Interviewer: Which surface of the target does this nanobody cover?

Designer: A mostly helical face, with adjoining loops, on an Mrr-like N-terminal domain-containing restriction system protein from Lentisphaeria. Every structure and binding change here is a computational prediction rather than an observation.

Interviewer: The target sequence is: MREMILKPEIPEMCRNEIKDFLIELVQRELRNIPDGTQSRRKELCEAILALNPESGERAKLREETGTLVKSWKAQAEQIAGLERLGFTITKGKKHYKMRWQESGYFKTLSASPSDFRTGANGLAEMLAKFF

The starting binder is: QVQLQESGGGLVQAGGSLRLSCAASGNIFNSFFMGWYRQAPGKEREFVAGIFSTGFPDYADSVKGRFTISRDNAKNTVYLQMNSLKPEDTAVYYCAVAVVTPGRKIKRKDYWGQGTQVTVSS

Folding the sequences together gives this model.
């Protein structure tokens, strides 16, 4: 008597990515429900979160990625670290392209080691492409 | 039982920066969300920014690009870095934590701090 959500066949960026993504969506929905609401939607969100703790692996990948691109200066260790995590880094004339493997989505990074435009807010926007 | 202590508010010139801190005591690792709300005189309390236990942040449109939320799990503390402050950011800022309580009846519960004043002069 076990019910489960079938895992889609798309490749995951990390173990438990799809699980953690679904949990995050439910967390966002529950936060947006007004306090004191009595509804089936709220009851379902509460039940799902109580029974399905996140693995944390998606968040760990996001944090590791963020550490490498924070204060981006195109250093060799930043590039090598991103490649180790599964990103493909290609250099263009004015920008690097950061792509997850062979996906169609990417984010541009400065080609200059002295670029100071990647701040905390720019970091969140870059990470939103992948997470 | 969760208690929240805000700090870091104050008076600052437009264009300036402030960093708010919210230290939680008690069992916050059942929380699914920690964040900041604000209330200006004569207005309703509104969401500003927060972070889910999955590590993902959320921001109100009015503060995106200027405010940054972060969390230090070792210190049970959430931070709100506020840059490029505007007079319309003037408000009392409240920290909030939302949990889903385990047990016989599963239930969301919210905890609130007492608030810290932020005033942005032109």
């Amino acid at each position: 008597m076990r019910e489960m959500i079938l895992k889609p066949e798309i490749p995951e960026m990390c173990r438990n990515e799809i699980k953690d993504f679904l949990i995050e969506l439910v967390q966002r929905e529950l936060r947006n429900i007004p306090d004191g609401t009595q509804s089936r939607r709220k009851e379902l969100c509460e039940a799902i979160l109580a029974l399905n703790p996140e693995s944390g692996e998606r968040a760990k990948l996001r944090e590791e990625t963020g550490t490498l691109v924070k204060s981006w200066k195109a250093q060799a260790e930043q590039i090598a670290g991103l490649e180790r995590l599964g990103f493909t880094i290609t250099k263009g004339k004015k920008h690097y392209k950061m792509r997850w493997q062979e996906s169609g989505y990417f984010k541009t990074l400065s080609a200059s080691p002295s670029d100071f435009r990647t701040g905390a807010n720019g970091l969140a926007e870059m990470l939103a492409k992948f997470f | 039982q969760v208690q929240l202590q805000e700090s870091g508010g104050g008076l600052v010139q437009a264009g300036g920066s402030l960093r708010l801190s919210c230290a939680a005591s008690g069992n916050i690792f059942n929380s699914f969300f920690m964040g900041w709300y604000r209330q200006a005189p004569g207005k309703e309390r509104e969401f500003v920014a927060g972070i889910f236990s999955t590590g993902f942040p959320d921001y109100a449109d009015s503060v995106k690009g200027r405010f940054t939320i972060s969390r230090d799990n070792a210190k049970n503390t959430v931070y709100l870095q506020m840059n490029s402050l505007k007079p319309e950011d003037t408000a009392v800022y409240y920290c909030a934590v939302a949990v889903v309580t385990p047990g016989r009846k599963i239930k969301r519960k919210d905890y609130w701090g007492q608030g810290t004043q932020v005033t942005v002069s032109s």

Numbering is sequential along each chain, not by an antibody scheme. What about F33Y, T54N and F56Y in the binder?

Designer: Binder Phe33 rests on target Arg31. Thr54 touches target Glu24 and Glu54 and hydrogen-bonds to Gln27, while Phe56 contacts target Glu24, Arg58, Arg62 and Phe131. The variant ranks worse than the start. Its placement is uncertain, so the cause is unclear.

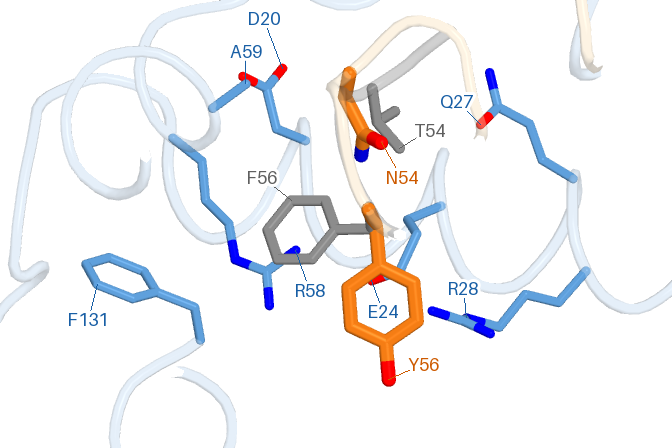
T54N and F56Y overlaid on the earlier pose near target Glu24, Gln27 and Arg58, with old side chains gray, new ones orange and target residues blue. Each close-up shows one of several predicted models, with close polar atoms joined by dashes; the discussion ignores those that don't recur across predictions.

Interviewer: And F29S with I106R?

Designer: Phe29 in CDR1 has no stable contact; Ile106 in CDR3 lies against target Glu46 and Ala50. Predicted affinity rises, making this the running best. Ser29 stays clear, Arg106 meets target Ala50 and Leu51, and binder Thr54 gains a backbone hydrogen bond to target Glu54. Arginine may suit the nearby acidic surface, but neither mutation is isolated.

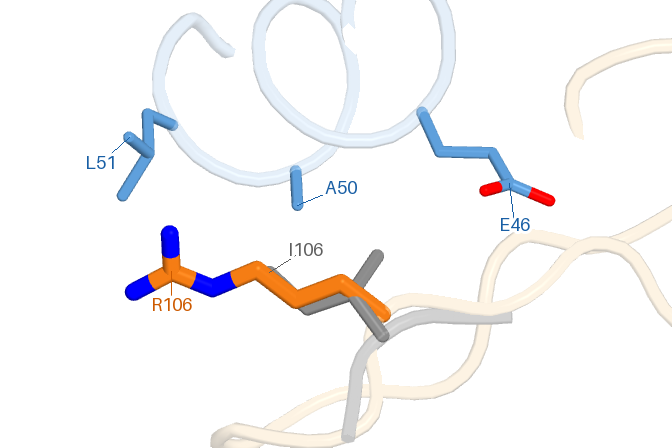
I106R beside target Glu46, Ala50 and Leu51.

Interviewer: What about F32W, F52Y and R108F?

Designer: Phe32 covers target Gln27, Leu30, Arg31 and Leu49; Phe52 covers target Gln27, Arg28 and Arg31. Binder Arg108 forms a salt bridge with target Asp35 and hydrogen-bonds to the Leu30 and Ile33 backbone. The variant ranks far worse, with no reliable placement. Larger rings may crowd the interface, and phenylalanine cannot supply arginine's polar bonds.

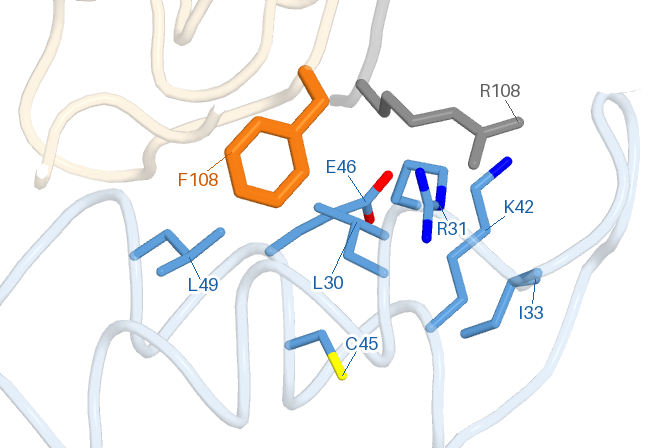
R108F overlaid on the earlier pose near target Leu30, Ile33 and Glu46.

Interviewer: How does V100I fare?

Designer: Val100 in CDR3 touches target Glu46 and Leu49. Predicted affinity is essentially unchanged, so valine stays. Isoleucine contacts target Glu46 and Ala50, apparently trading one small hydrophobic contact for another.

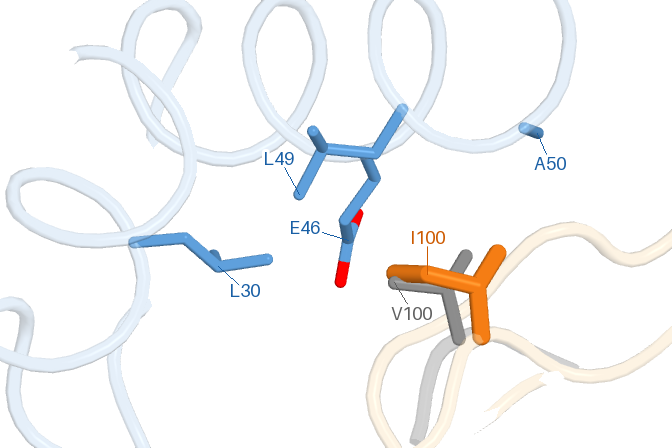
V100I near target Glu46, Leu49 and Ala50.

Interviewer: What of F32Y, F33R and R106I?

Designer: Both phenylalanines lean on target Arg31, and Arg106 on target Ala50 and Leu51. This is predicted to diminish binding sharply. No dependable pose emerges; putting arginine beside target Arg31 could cause repulsion, though the other mutations may contribute.

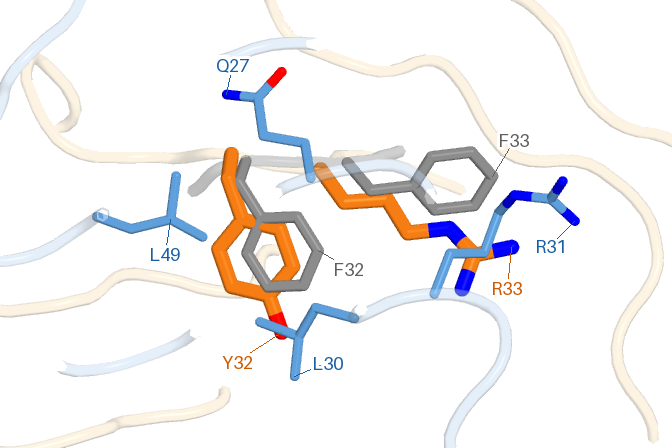
F32Y and F33R near target Gln27, Leu30, Arg31 and Leu49.

Interviewer: And S53N?

Designer: Ser53 in CDR2 hydrogen-bonds to target Gln27 and Glu54. The mutation is computed to be unfavorable. Asparagine keeps only the Glu54 bond, and binder Thr54 loses its backbone bond to that residue. Serine's short hydroxyl probably bridges the two partners more neatly.

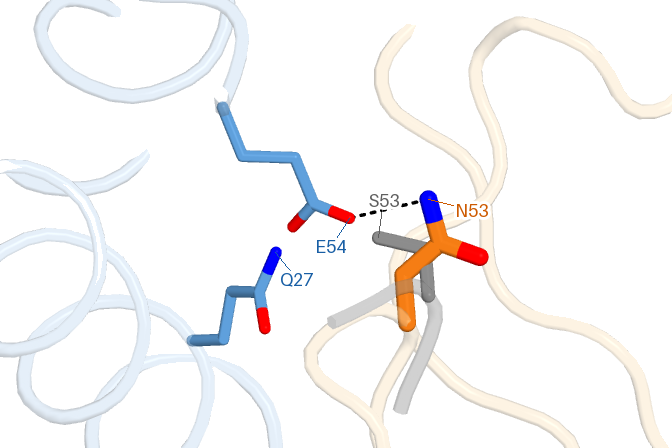
S53N beside target Gln27 and Glu54.

Interviewer: What happens with G55I?

Designer: Gly55 only grazes target Ala59 and Arg62. Predicted affinity falls steeply, and the binder's position becomes uncertain. There may be no room for a side chain, or CDR2 may need glycine's backbone flexibility.

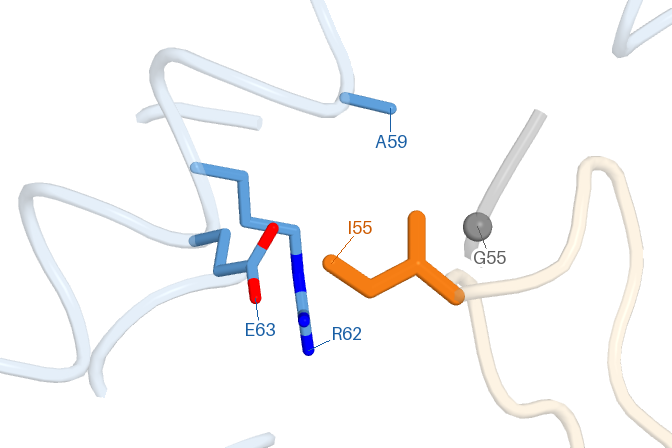
G55I near target Ala59, Arg62 and Glu63.

Interviewer: How about F32L, P57D and K107N?

Designer: Phe32 reaches target Leu30 and Leu49, Pro57's backbone hydrogen-bonds to target Arg28, and Lys107 brushes target Glu46. The set ranks far worse. Without a trustworthy pose, losing the aromatic ring or proline's rigidity are only possible explanations.

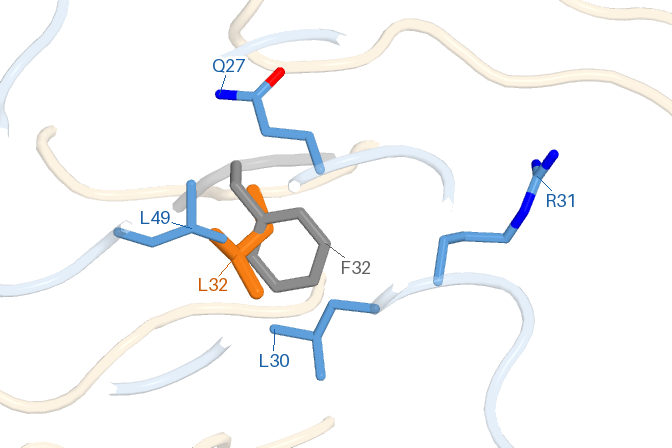
F32L overlaid on the earlier pose near target Leu30, Arg31 and Leu49.

Interviewer: And N30G, F33T and R106V?

Designer: Asn30 has no lasting contact, Phe33 meets target Arg31, and Arg106 meets target Ala50 and Leu51. Together they are computed to be strongly unfavorable. The docking is unresolved; the shorter threonine and valine may no longer reach those partners.

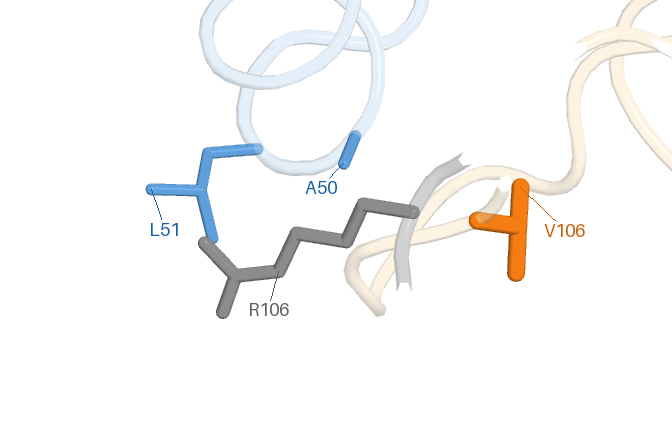
R106V beside target Ala50 and Leu51.

Interviewer: What about F33L, S53T and R108F?

Designer: Phe33 lies on target Arg31, Ser53 links target Gln27 and Glu54, and Arg108 pairs with target Asp35. Predicted affinity falls a long way, with no settled pose. Three contact sites change together, so even the recurring R108F cannot be singled out.

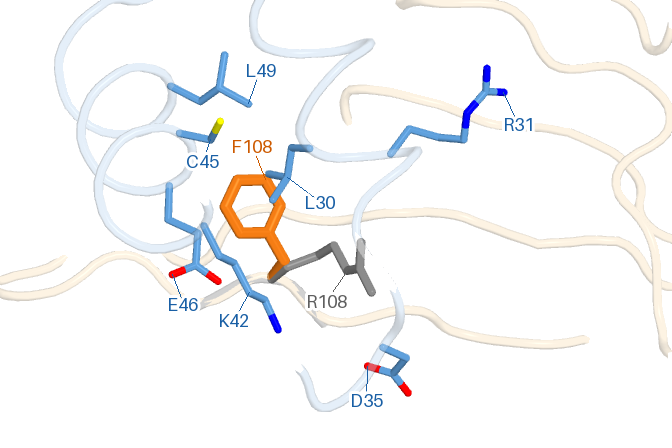
R108F overlaid on the earlier pose near target Leu30, Asp35 and Glu46.

Interviewer: And F33Y, G55Y and P57I?

Designer: Phe33 contacts target Arg31, Gly55 skims target Ala59 and Arg62, and Pro57's backbone bonds to target Arg28. This variant ranks much worse and cannot be placed reliably. Bulk at binder position 55 is a plausible cause, given G55I.

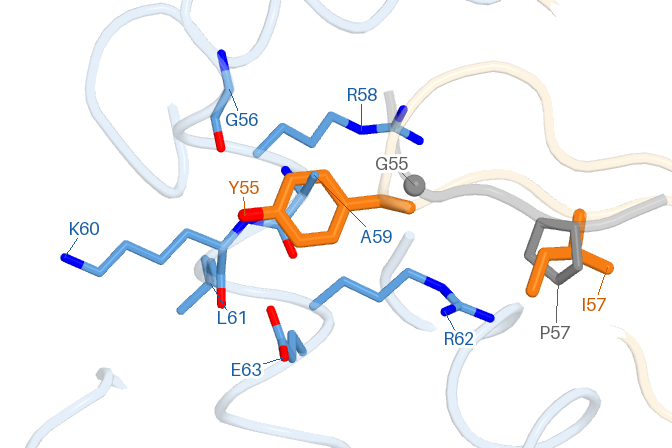
P57I and G55Y overlaid on the earlier pose near target Arg58, Ala59 and Arg62.

Interviewer: What do S53D, G55V and R106P do?

Designer: Ser53 bonds to target Gln27 and Glu54, Gly55 lies near target Ala59, and Arg106 rests on target Ala50 and Leu51. They are predicted to diminish binding greatly. The pose is doubtful, but aspartate could repel target Glu54, valine could crowd CDR2, and proline could distort CDR3.

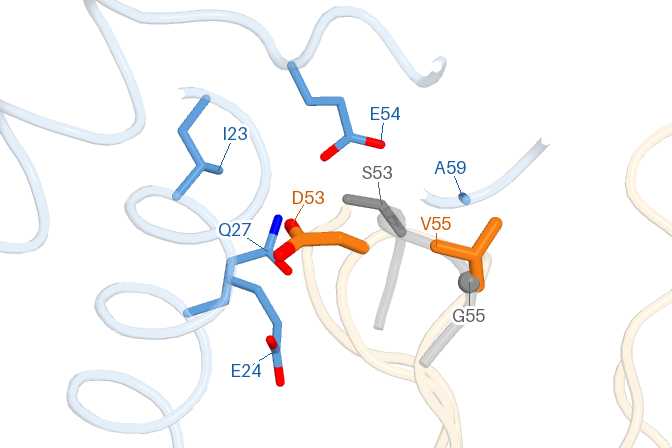
S53D and G55V overlaid on the earlier pose near target Gln27, Glu54 and Ala59.

Interviewer: How about F52L with K107V?

Designer: Phe52 spans target Gln27, Arg28 and Arg31, whereas Lys107 hardly reaches target Glu46. The pair is computed to be very unfavorable, and no clear pose results. Losing a flat ring against the arginines seems the likelier cause, though unproven.

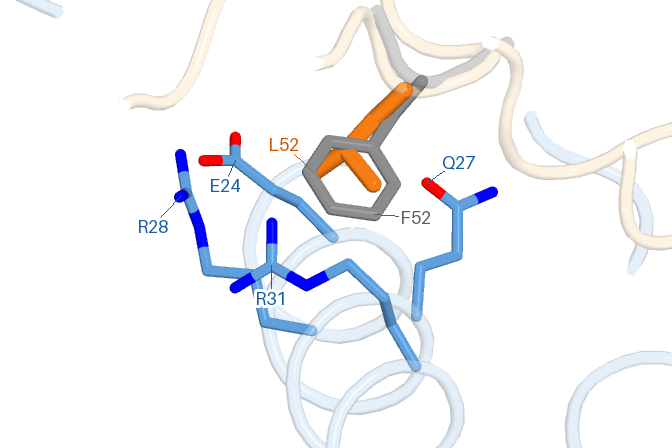
F52L near target Gln27, Arg28 and Arg31.

Interviewer: And T54K?

Designer: Thr54 touches target Glu24 and hydrogen-bonds to target Gln27 and Glu54. The mutation is predicted to boost binding and joins the running best. Lysine only brushes target Glu54, while binder Ser53 now touches target Glu24 and bonds to Gln27 through backbone instead. These contacts hardly explain the gain; attraction to the acidic surroundings might.

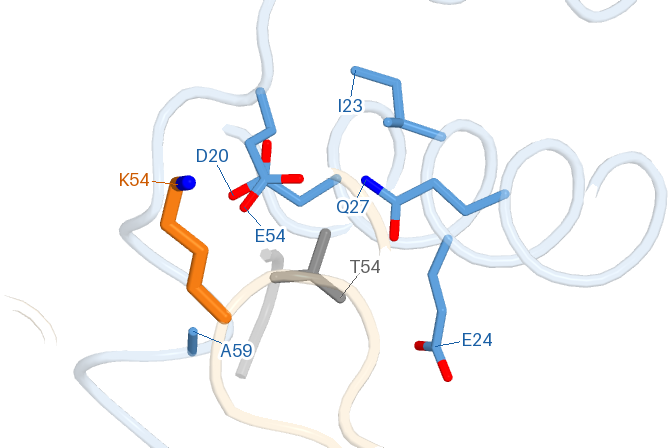
T54K near target Asp20, Glu24, Gln27 and Glu54.

Interviewer: What about F33W, S53T and G55E?

Designer: Phe33 sits on target Arg31, and Ser53 contacts target Glu24, Gln27 and Glu54. Gly55 now has a backbone hydrogen bond to target Arg62. The variant ranks far worse, with its placement in doubt. All three residues grow, so crowding is plausible.

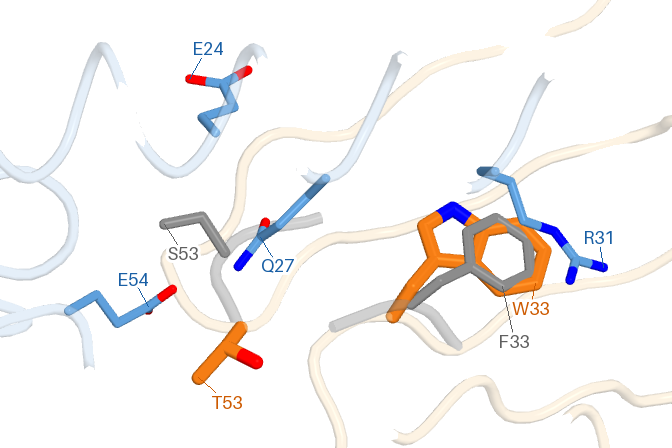
S53T and F33W overlaid on the earlier pose near target Gln27, Arg31 and Glu54.

Interviewer: And N30G, A98K and K105R?

Designer: Asn30 and Lys105 have no persistent contacts, and Ala98 in CDR3 just reaches target Arg31. Predicted affinity rises, and all three enter the running best. Lys98 lies along target Arg31 and hydrogen-bonds to its backbone. That arginine leaves binder Tyr37 for binder Phe47 and a salt bridge with binder Asp58, and binder Ser53 regains its earlier bond to target Gln27. Gly30 and Arg105 stay clear, suggesting A98K matters most, though it is not isolated.

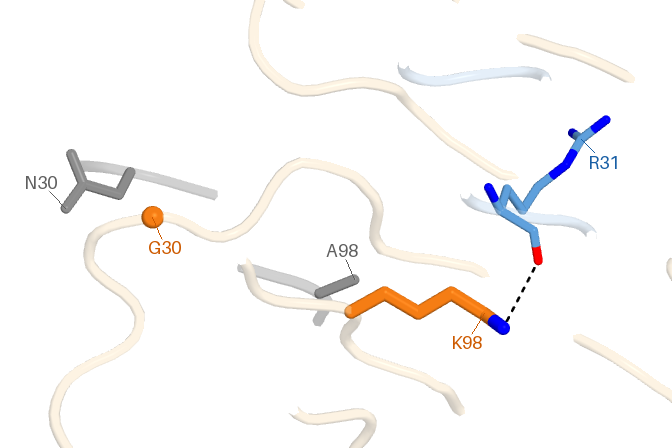
A98K and N30G shown with target Arg31.

Interviewer: How does F33H fare?

Designer: Phe33 still rests against target Arg31. The variant ranks worse. Histidine keeps that contact, but its smaller, more polar ring probably makes a poorer partner for arginine's positive charge.

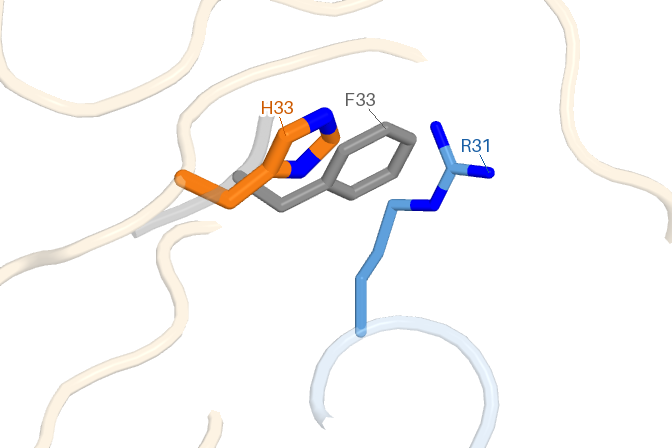
F33H beside target Arg31.

Interviewer: And S31I?

Designer: Binder Ser31 makes no consistent contact. Predicted affinity holds about level, so serine stays. Isoleucine does not engage the target either, which likely explains the indifference.

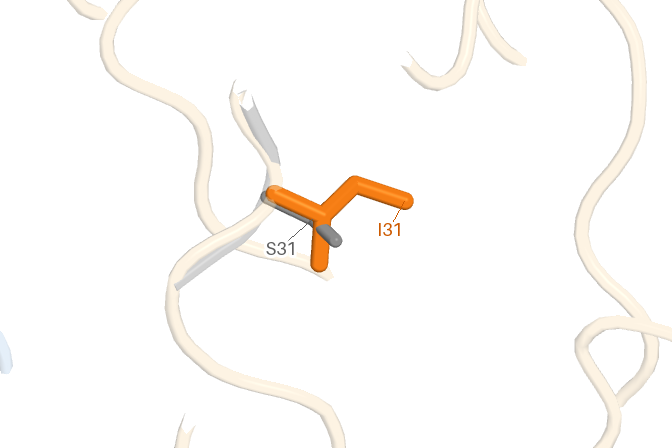
S31I, with no target residue close enough to draw.

Interviewer: Which design is best overall?

Designer: The one carrying F29S, N30G, T54K, A98K, K105R and I106R. It ranks far better than the start, with a confidently predicted interface.

Its sequence is: QVQLQESGGGLVQAGGSLRLSCAASGNISGSFFMGWYRQAPGKEREFVAGIFSKGFPDYADSVKGRFTISRDNAKNTVYLQMNSLKPEDTAVYYCAVKVVTPGRRRKRKDYWGQGTQVTVSS

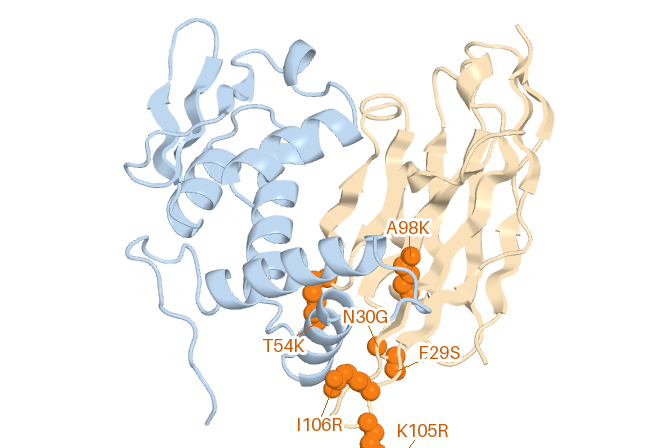
The final complex, with the target pale blue, the binder pale orange and side chains differing from the start as orange spheres.

Interviewer: So what does this target want from a binder?

Designer: The predictions favor surrounding target Arg31 with binder Phe32, Phe33, Phe47 and Phe52, with Lys98 reaching its backbone and Asp58 pairing with both target Arg28 and Arg31. In CDR2, they favor a small hydroxyl at 53 for target Gln27 and Glu54, lysine at 54 and glycine at 55, with Phe56 against target Arg58 and Arg62.

In CDR3, valine or isoleucine serves at 100, and the best design has Arg106 and Arg108 around target Glu46, with Arg108 forming a salt bridge there. The predictions argue against bulk at binder 55, asparagine at 53 and histidine at 33. Replacing Phe32, Phe52 or Arg108 also looks risky, although that evidence comes only from combined mutations.